The target is a DUF4426 domain-containing protein from Hyphomicrobiales.

Target sequence: MGITTGGRASAADENYKEAHGLSVYFGVLPAAILRGHLESHPEGGMHGGAPRGAHQYHVVVAVFDARTGERIENAEVTANVSALGHVGQQNIKLEPMSIAGTVTYGNFVELPGNDRYDIKLDITVPGRKPAAVRIGLTYQHIR

Starting minibinder: QSELADILFALARVAREDPEEALRTAETFIAMLKREPRKSPETIRALDYLERLYRRLKRILERRR

Predicted starting complex, target first:
């Protein structure tokens, strides 16, 4: 289908990293996109409920085997989120979610301003060597 | 398991109130789903909807400038 003009790099492609045999994608969604869905789904209860507020977002992480390209659905993922301006940090366990037939890891986060955020992902995949790795990203938040 | 319909319904609601946020959200979902090496019919339908919404929102926002 020739609907999409090819060759355009999106901002989301800049949040893709490959390291330690894993490929990861990091994205940010408004909390409202997932609030109703999560409240009716077991994952919603596991997040402790959907927070409200103008600065509430939802991080999403997709994890792939870098060699095969297959999605990894049995990871444990934690995100450490901080602004480059050094105003506090959040350490957030990302829980598995089913989105459009795929498994993605996510949770709610507060992003109080337009800033560059340093994102460190701690990813553990049972059975791999090393089983636990850290992958760093920088995310530019635009309201 | 989560339903694609719930997410797309919420996105359509956001698109009416905050088209810039909806554009960024659609872009994120598109990028994430495009990386799937073997796309299920659900993934393909989601991408088709999201790409159409993305183009519509781009046109709306360009006219407002």
């Amino acid at each position: 289908m020739g609907i999409t003009t090819g060759g355009r790099a999106s901002a989301a492609d800049e949040n893709y990293k490959e390291a330690h045999g894993l490929s990861v994608y990091f994205g940010v969604l408004p909390a409202a996109i997932l609030r109703g869905h999560l409240e009716s789904h077991p994952e919603g209860g596991m997040h402790g409920g959907a927070p409200r507020g103008a600065h509430q977002y939802h991080v999403v992480v997709a994890v792939f085997d870098a060699r095969t390209g297959e999605r990894i659905e049995n990871a444990e993922v934690t995100a450490n989120v901080s602004a480059l301006g050094h105003v506090g940090q959040q350490n957030i366990k990302l829980e598995p979610m089913s989105i459009a037939g795929t498994v993605t890891y996510g949770n709610f986060v507060e992003l109080p301003g337009n800033d560059r955020y340093d994102i460190k992902l701690d990813i553990t995949v049972p059975g791999r060597k090393p089983a636990a790795v850290r992958i760093g990203l920088t995310y530019q938040h635009i309201r | 398991q989560s339903e694609l319909a719930d997410i797309l319904f919420a996105l359509a609601r956001v698109a009416r109130e905050d088209p810039e946020e909806a554009l960024r959200t659609a872009e994120t979902f598109i990028a994430m789903l495009k990386r799937e090496p073997r796309k299920s019919p659900e993934t393909i339908r989601a991408l088709d909807y999201l790409e159409r919404l993305y183009r519509r929102l781009k046109r709306i926002l360009e006219r407002r400038r």

Every structure and binding outcome here came from prediction, and nothing was measured.

## Mutant 1: Glu42Gln

With Glu42Gln in the binder's third helix, predicted affinity fell. The glutamate had rested against Ala100 in a target loop, and the mutant could not be placed on the target with confidence. Glutamine is nearly the same shape, so the charge may have mattered, although a contact with alanine did not explain why.

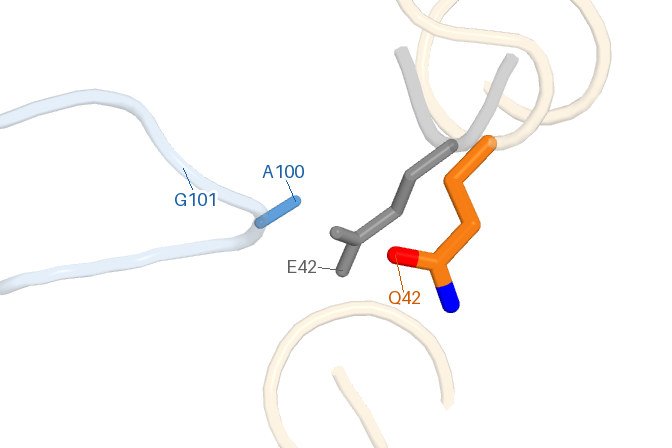
Binder swap Glu42Gln near target Ala100 and Gly101, with the old side chain in gray, the new one in orange and target residues in blue. Dashes in these pictures mark polar contacts in a single prediction; the text counts only contacts that most of the models share.

## Mutant 2: Arg24Glu/Arg55Leu

The pair Arg24Glu/Arg55Leu was computed to be unfavorable. Binder Arg24, in the second helix, had only grazed target Ile142 and Arg143, while Arg55, in the third, had no lasting contact. No reliable complex emerged, and such sparse contacts offered no explanation.

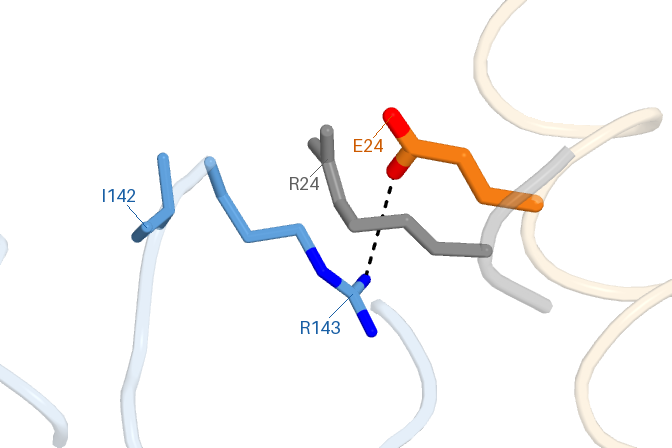
Binder swap Arg24Glu beside target Ile142 and Arg143.

## Mutant 3: Glu36Lys/Arg38Val

Predicted affinity fell sharply with Glu36Lys/Arg38Val. In the loop after the binder's second helix, Glu36 had formed a salt bridge with target Arg71 and touched Thr102, while Arg38 had paired with target Glu70. Reversing one charge and removing the other plausibly undid this complementary arrangement, and the binding position became uncertain.

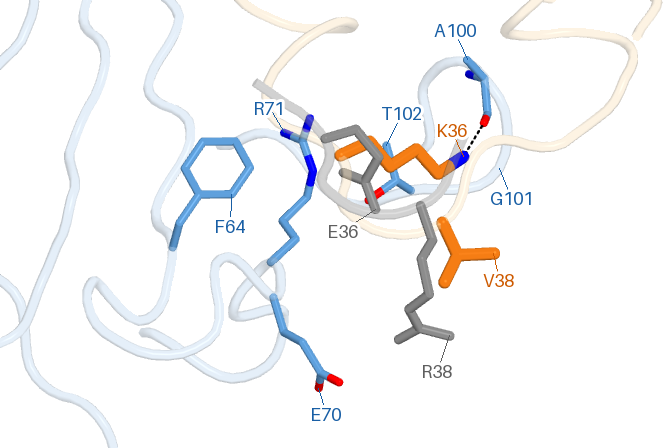
Binder swaps Glu36Lys/Arg38Val with target Glu70, Arg71 and Thr102.

## Mutant 4: Glu36Ile

Glu36Ile lowered predicted affinity and left no dependable model of the complex. Isoleucine could offer nonpolar surface to target Thr102, but no charge to Arg71. That suggested the salt bridge was an important part of what the glutamate supplied.

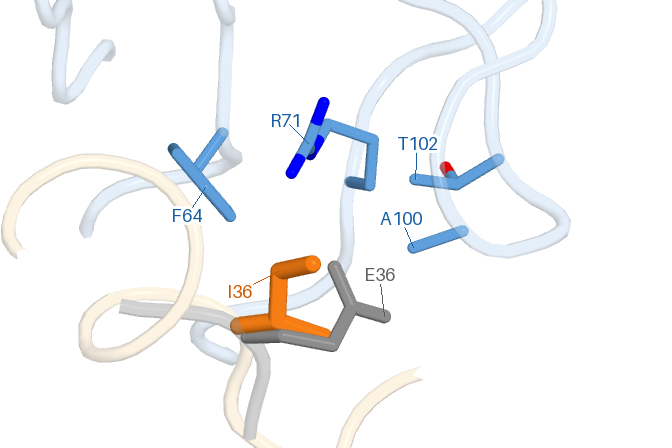
Binder swap Glu36Ile near target Arg71 and Thr102.

## Mutant 5: Arg24Tyr

Arg24Tyr left predicted affinity about level. The tyrosine lay against target Arg143, which the arginine had only brushed. Binder Glu21 also reached Arg143, and Thr25 met target Leu29. Aromatic rings often pair well with arginine, but these added contacts brought no clear benefit, so the starting design remained the parent.

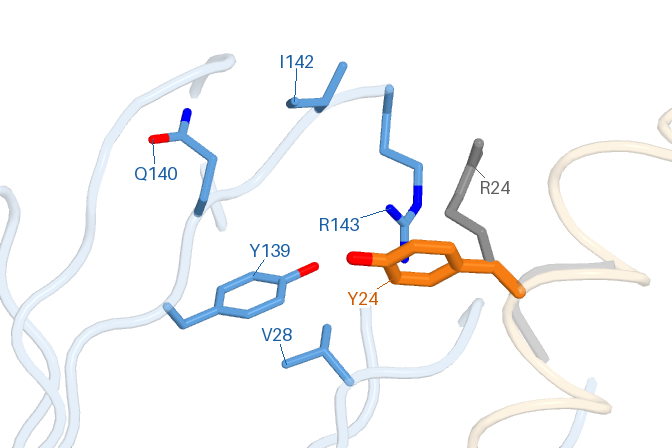
Binder swap Arg24Tyr beside target Ile142 and Arg143.

## Mutant 6: Glu36Lys

On its own, Glu36Lys was computed to be unfavorable. It put a positive charge where target Arg71 had found a negative partner, and the binder's placement became unreliable. Like the isoleucine result, this fitted a need for the salt bridge. The drop was smaller than with Glu36Lys/Arg38Val, suggesting that losing Arg38 had added to that cost.

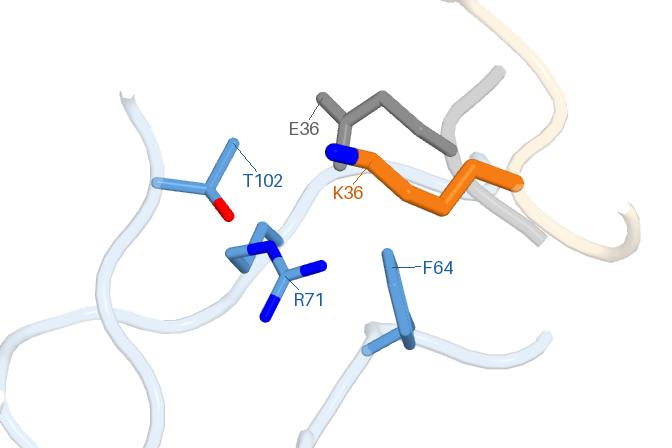
Binder swap Glu36Lys near target Phe64, Arg71 and Thr102.

## Mutant 7: Glu21Trp/Arg35Tyr

Predicted affinity fell with Glu21Trp/Arg35Tyr, at opposite ends of the binder's second helix. Glu21 had touched target Pro30, and Arg35 had lain against Tyr16, Tyr25 and Phe64. Rigid rings may have fitted less easily than flexible chains, but without a trustworthy complex, neither swap could be singled out.

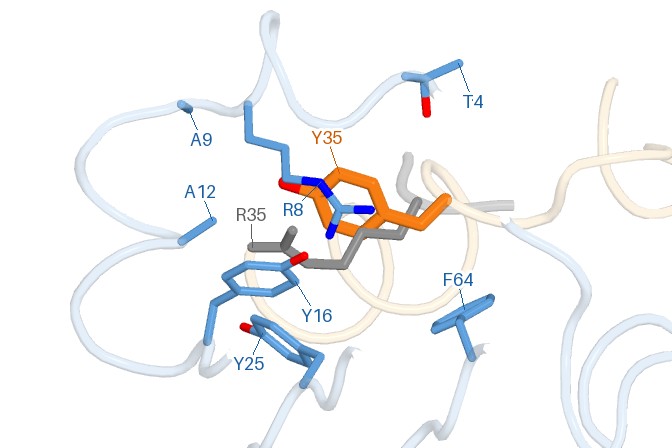
Binder swap Arg35Tyr with target Tyr16, Tyr25 and Phe64.

## Mutant 8: Tyr54Glu

Tyr54Glu made little difference to predicted affinity and was not kept. Neither side chain at this third-helix position held a consistent contact with the target, which probably explained the tolerance. Elsewhere, binder Thr25 gained contact with target Leu29, and binder Asp6 lost its hydrogen bond to target His37.

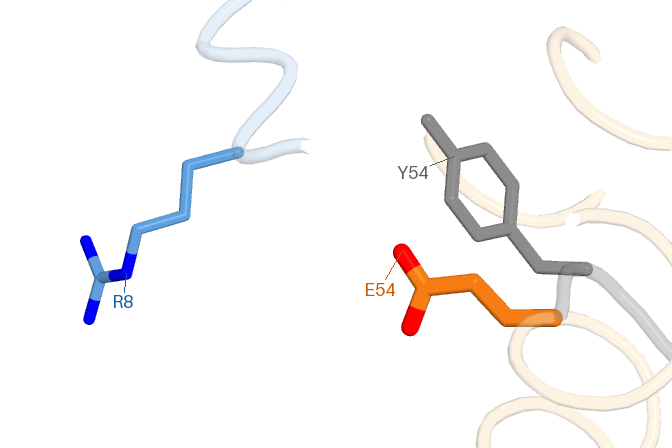
Binder swap Tyr54Glu with target Arg8.

## Mutant 9: Ala31Leu

With Ala31Leu, predicted affinity rose sharply. Both residues, in the binder's second helix, touched Tyr25 on a target strand, but leucine probably covered the ring more fully than alanine's methyl group could.

The neighbors shifted too. Binder Glu21 gained contact with target Arg143, Thr25 with Leu29, and Met32 with Phe26, while Met32 left target Thr104 and Arg35 left Tyr16. The first two gains had also appeared with Arg24Tyr, so they were unlikely to explain the rise alone. This mutant became the parent.

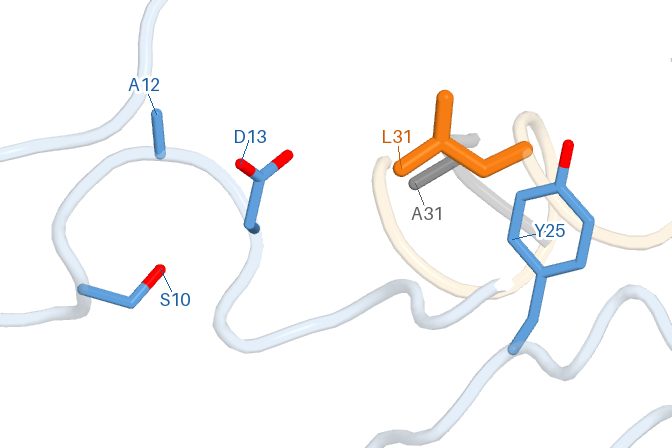
Binder swap Ala31Leu with target Ala12, Asp13 and Tyr25.

## Mutant 10: Glu3Ala

Glu3Ala, near the start of the binder's first helix, was computed to be strongly unfavorable. The glutamate had made only glancing contact with target His37, Met97, Ser98 and Ile99, yet without it the complex could not be modelled confidently. Those light contacts did not account for so large a drop.

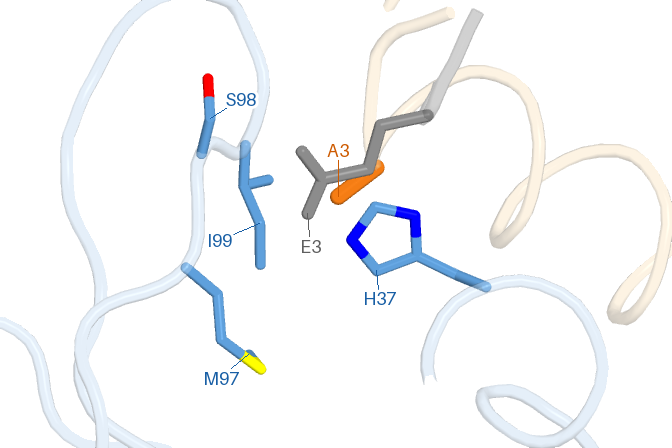
Binder swap Glu3Ala near target His37, Met97, Ser98 and Ile99.

## Mutant 11: Arg35Gln

Arg35Gln raised predicted affinity. In the parent, binder Arg35 had hydrogen-bonded to target Ser23 and Tyr25 and leaned on Tyr25 and Phe64. Glutamine gave up the Ser23 bond but preserved the rest. A shorter, neutral side chain may have been easier to settle against these rings while still bonding to the tyrosine. The swap joined Ala31Leu in the new parent.

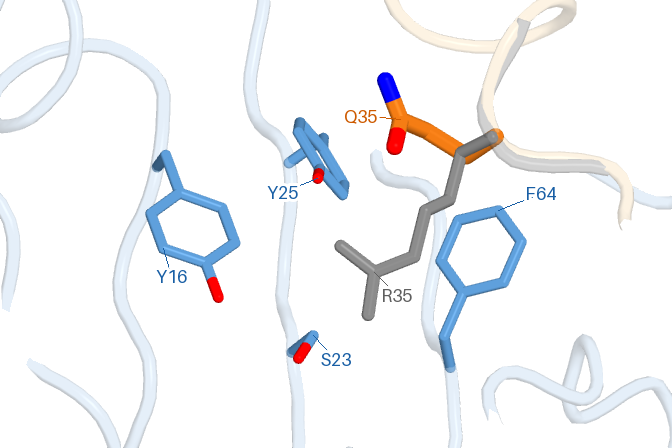
Binder swap Arg35Gln with target Ser23, Tyr25 and Phe64.

## Mutant 12: Arg38Glu

The charge reversal Arg38Glu brought predicted affinity down. The salt bridge to target Glu70 vanished, and the new glutamate found no stable partner. Binder Pro37 also lost Glu70, while Glu36 shifted its packing from target Thr102 to Arg71. Losing the attraction, perhaps with added repulsion, seemed to have unsettled the loop.

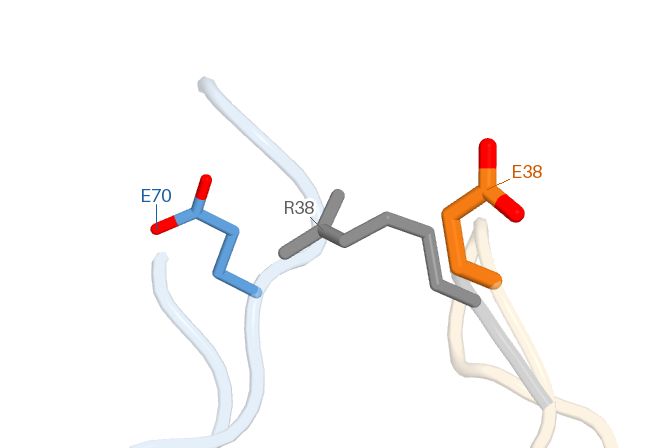
Binder swap Arg38Glu with target Glu70.

## Mutant 13: Asp6Pro

Predicted affinity hardly moved with Asp6Pro. Binder Asp6, in the first helix, had touched and hydrogen-bonded to target His37, whereas proline made no persistent contact. The bond therefore looked dispensable, as it had with Tyr54Glu. The parent stayed as it was.

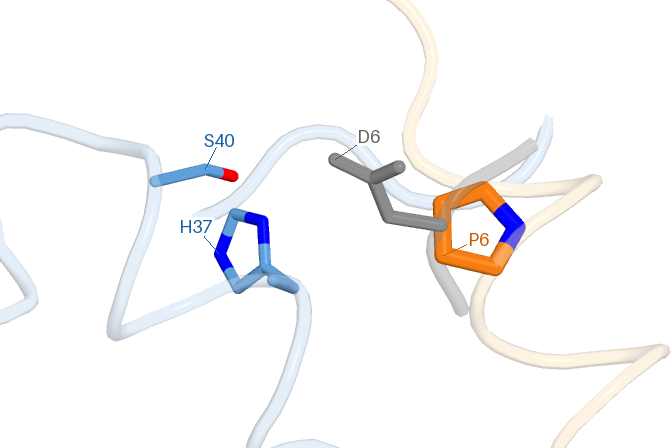
Binder swap Asp6Pro near target His37 and Ser40.

## Mutant 14: Thr25Ser

Thr25Ser was computed to be roughly neutral and was set aside. In the binder's second helix, threonine had sat against target Leu29 and Ile33. Serine, a methyl group smaller, only skimmed those residues and Pro30, and binder Leu11 lost contact with Ile33. This patch apparently tolerated somewhat looser packing.

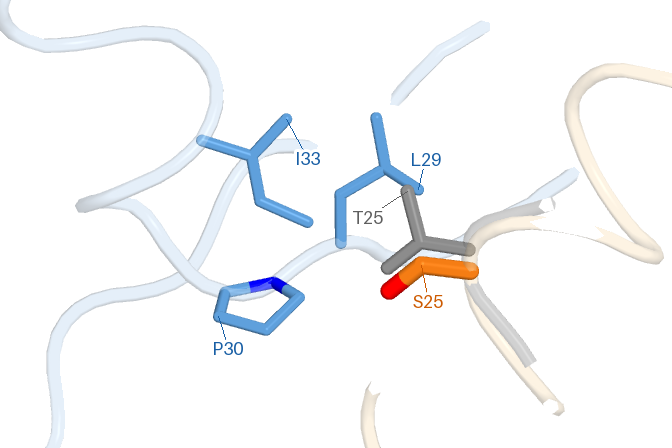
Binder swap Thr25Ser with target Leu29, Pro30 and Ile33.

## Mutant 15: Thr28Ile/Thr43Val

Together, Thr28Ile/Thr43Val were computed to be favorable. In the binder's second helix, Ile28 kept threonine's contact with target Leu29 and extended to Gly27, where the lack of a side chain leaves room for a partner's. In the third helix, Val43 traded a hydrogen bond to the backbone of target Ala100 for packing against that residue. Binder Leu33 lost contact with target Ala100 and Thr102.

Both swaps replaced a hydroxyl with hydrocarbon, which plausibly suited these nonpolar surfaces, but their contributions could not be separated. Both went into the new parent.

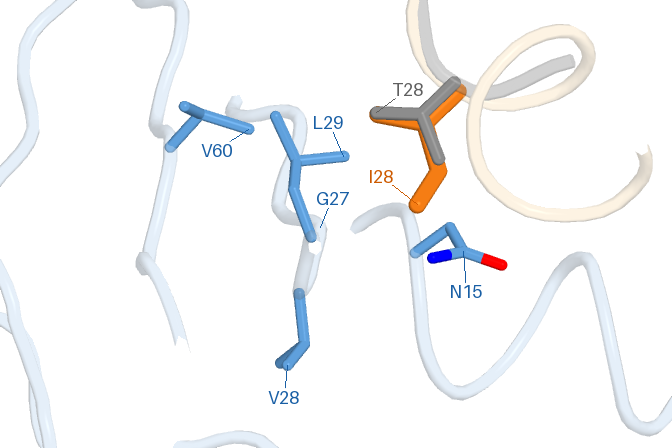
Binder swap Thr28Ile with target Gly27, Val28 and Leu29.

## Mutant 16: Thr25Ser

On this parent, Thr25Ser again left predicted affinity essentially unchanged. The threonine's packing on target Leu29 and Ile33 gave way to faint contact, and binder Leu11 once more lost Ile33. Having Ile28 a helical turn away did not appear to alter this tolerance, and threonine stayed.

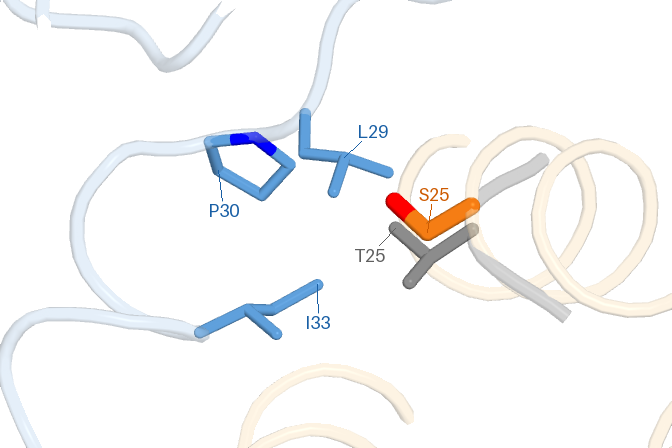
Binder swap Thr25Ser near target Leu29, Pro30 and Ile33.

## Mutant 17: Leu11Glu/Glu36Val

Leu11Glu/Glu36Val caused a steep fall in predicted affinity, and no convincing complex was found. The first swap put a charge where the binder's first helix had met hydrophobic target Ile33. The second removed the glutamate that had touched target Thr102 and paired with Arg71. Earlier results at position 36 made that loss a likely contributor, while the cost of Leu11Glu alone remained unknown.

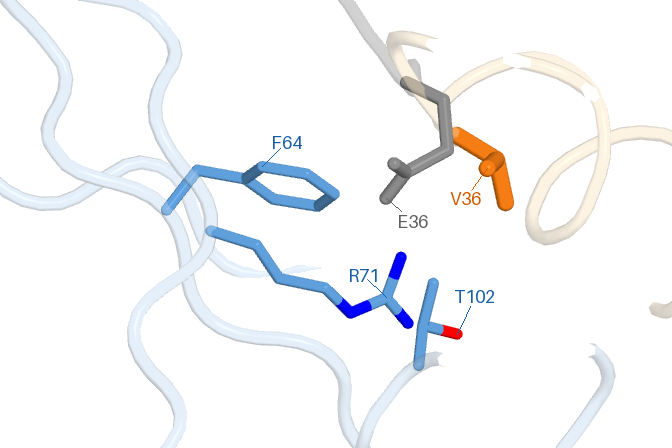
Binder swap Glu36Val near target Phe64, Arg71 and Thr102.

## Mutant 18: Met32Ile

With Met32Ile, predicted affinity held about steady. From the binder's second helix, methionine had reached target Tyr25, Phe26, Val60, Val61 and Ala62. The shorter, branched isoleucine retained only Ala62 and the backbone hydrogen bond to target Arg71, while binder Asp6 gained contact with target His37. The contacts did not explain why so much lost packing cost so little. Methionine was kept.

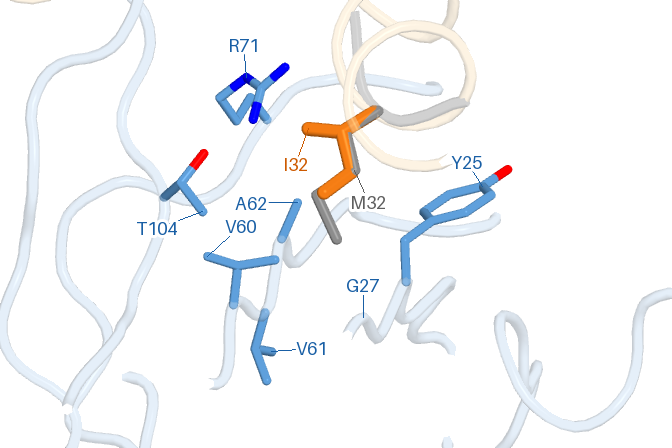
Binder swap Met32Ile with target Tyr25, Val60, Val61, Ala62 and Arg71.

## What this target wants

The best design carried Ala31Leu, Arg35Gln and Thr28Ile/Thr43Val. Its predicted affinity was far above that of the starting design, and its interface was modelled with confidence.

Final minibinder: QSELADILFALARVAREDPEEALRTAEIFILMLKQEPRKSPEVIRALDYLERLYRRLKRILERRR

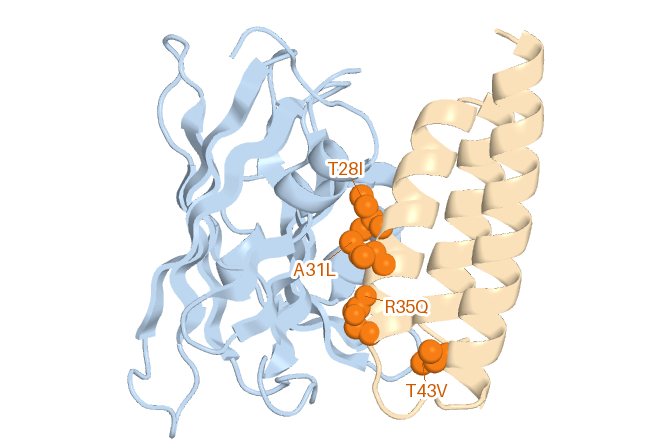
The final complex, with the target in pale blue, the binder in pale orange and side chains that differ from the start as orange spheres.

The predictions favored a largely nonpolar face on the binder's second helix, laid across the target's strands. Leucine at 31, against target Tyr25, gave the largest gain, and glutamine suited position 35 beside target Tyr25 and Phe64. Isoleucine at 28 and valine at 43 were favored as a pair, covering target Gly27, Leu29 and Ala100. Binder Ile7, Ala10, Leu11, Val14 and Phe29 gathered around target Ile33, although none was tested alone.

In the binder's loop, the predictions favored complementary charges: glutamate at 36 for target Arg71 and arginine at 38 for target Glu70. Binder positions 6, 24, 25, 32 and 54 each tolerated a swap, so gaining or losing contacts was an unreliable guide by itself.

The changes to avoid, by these predictions, were removing or reversing either loop charge and replacing binder Glu3 or Glu42, both of which mattered more than their contacts suggested. A charge at 11 and aromatic rings at 21 and 35 also called for caution, though they were disfavored only in combinations.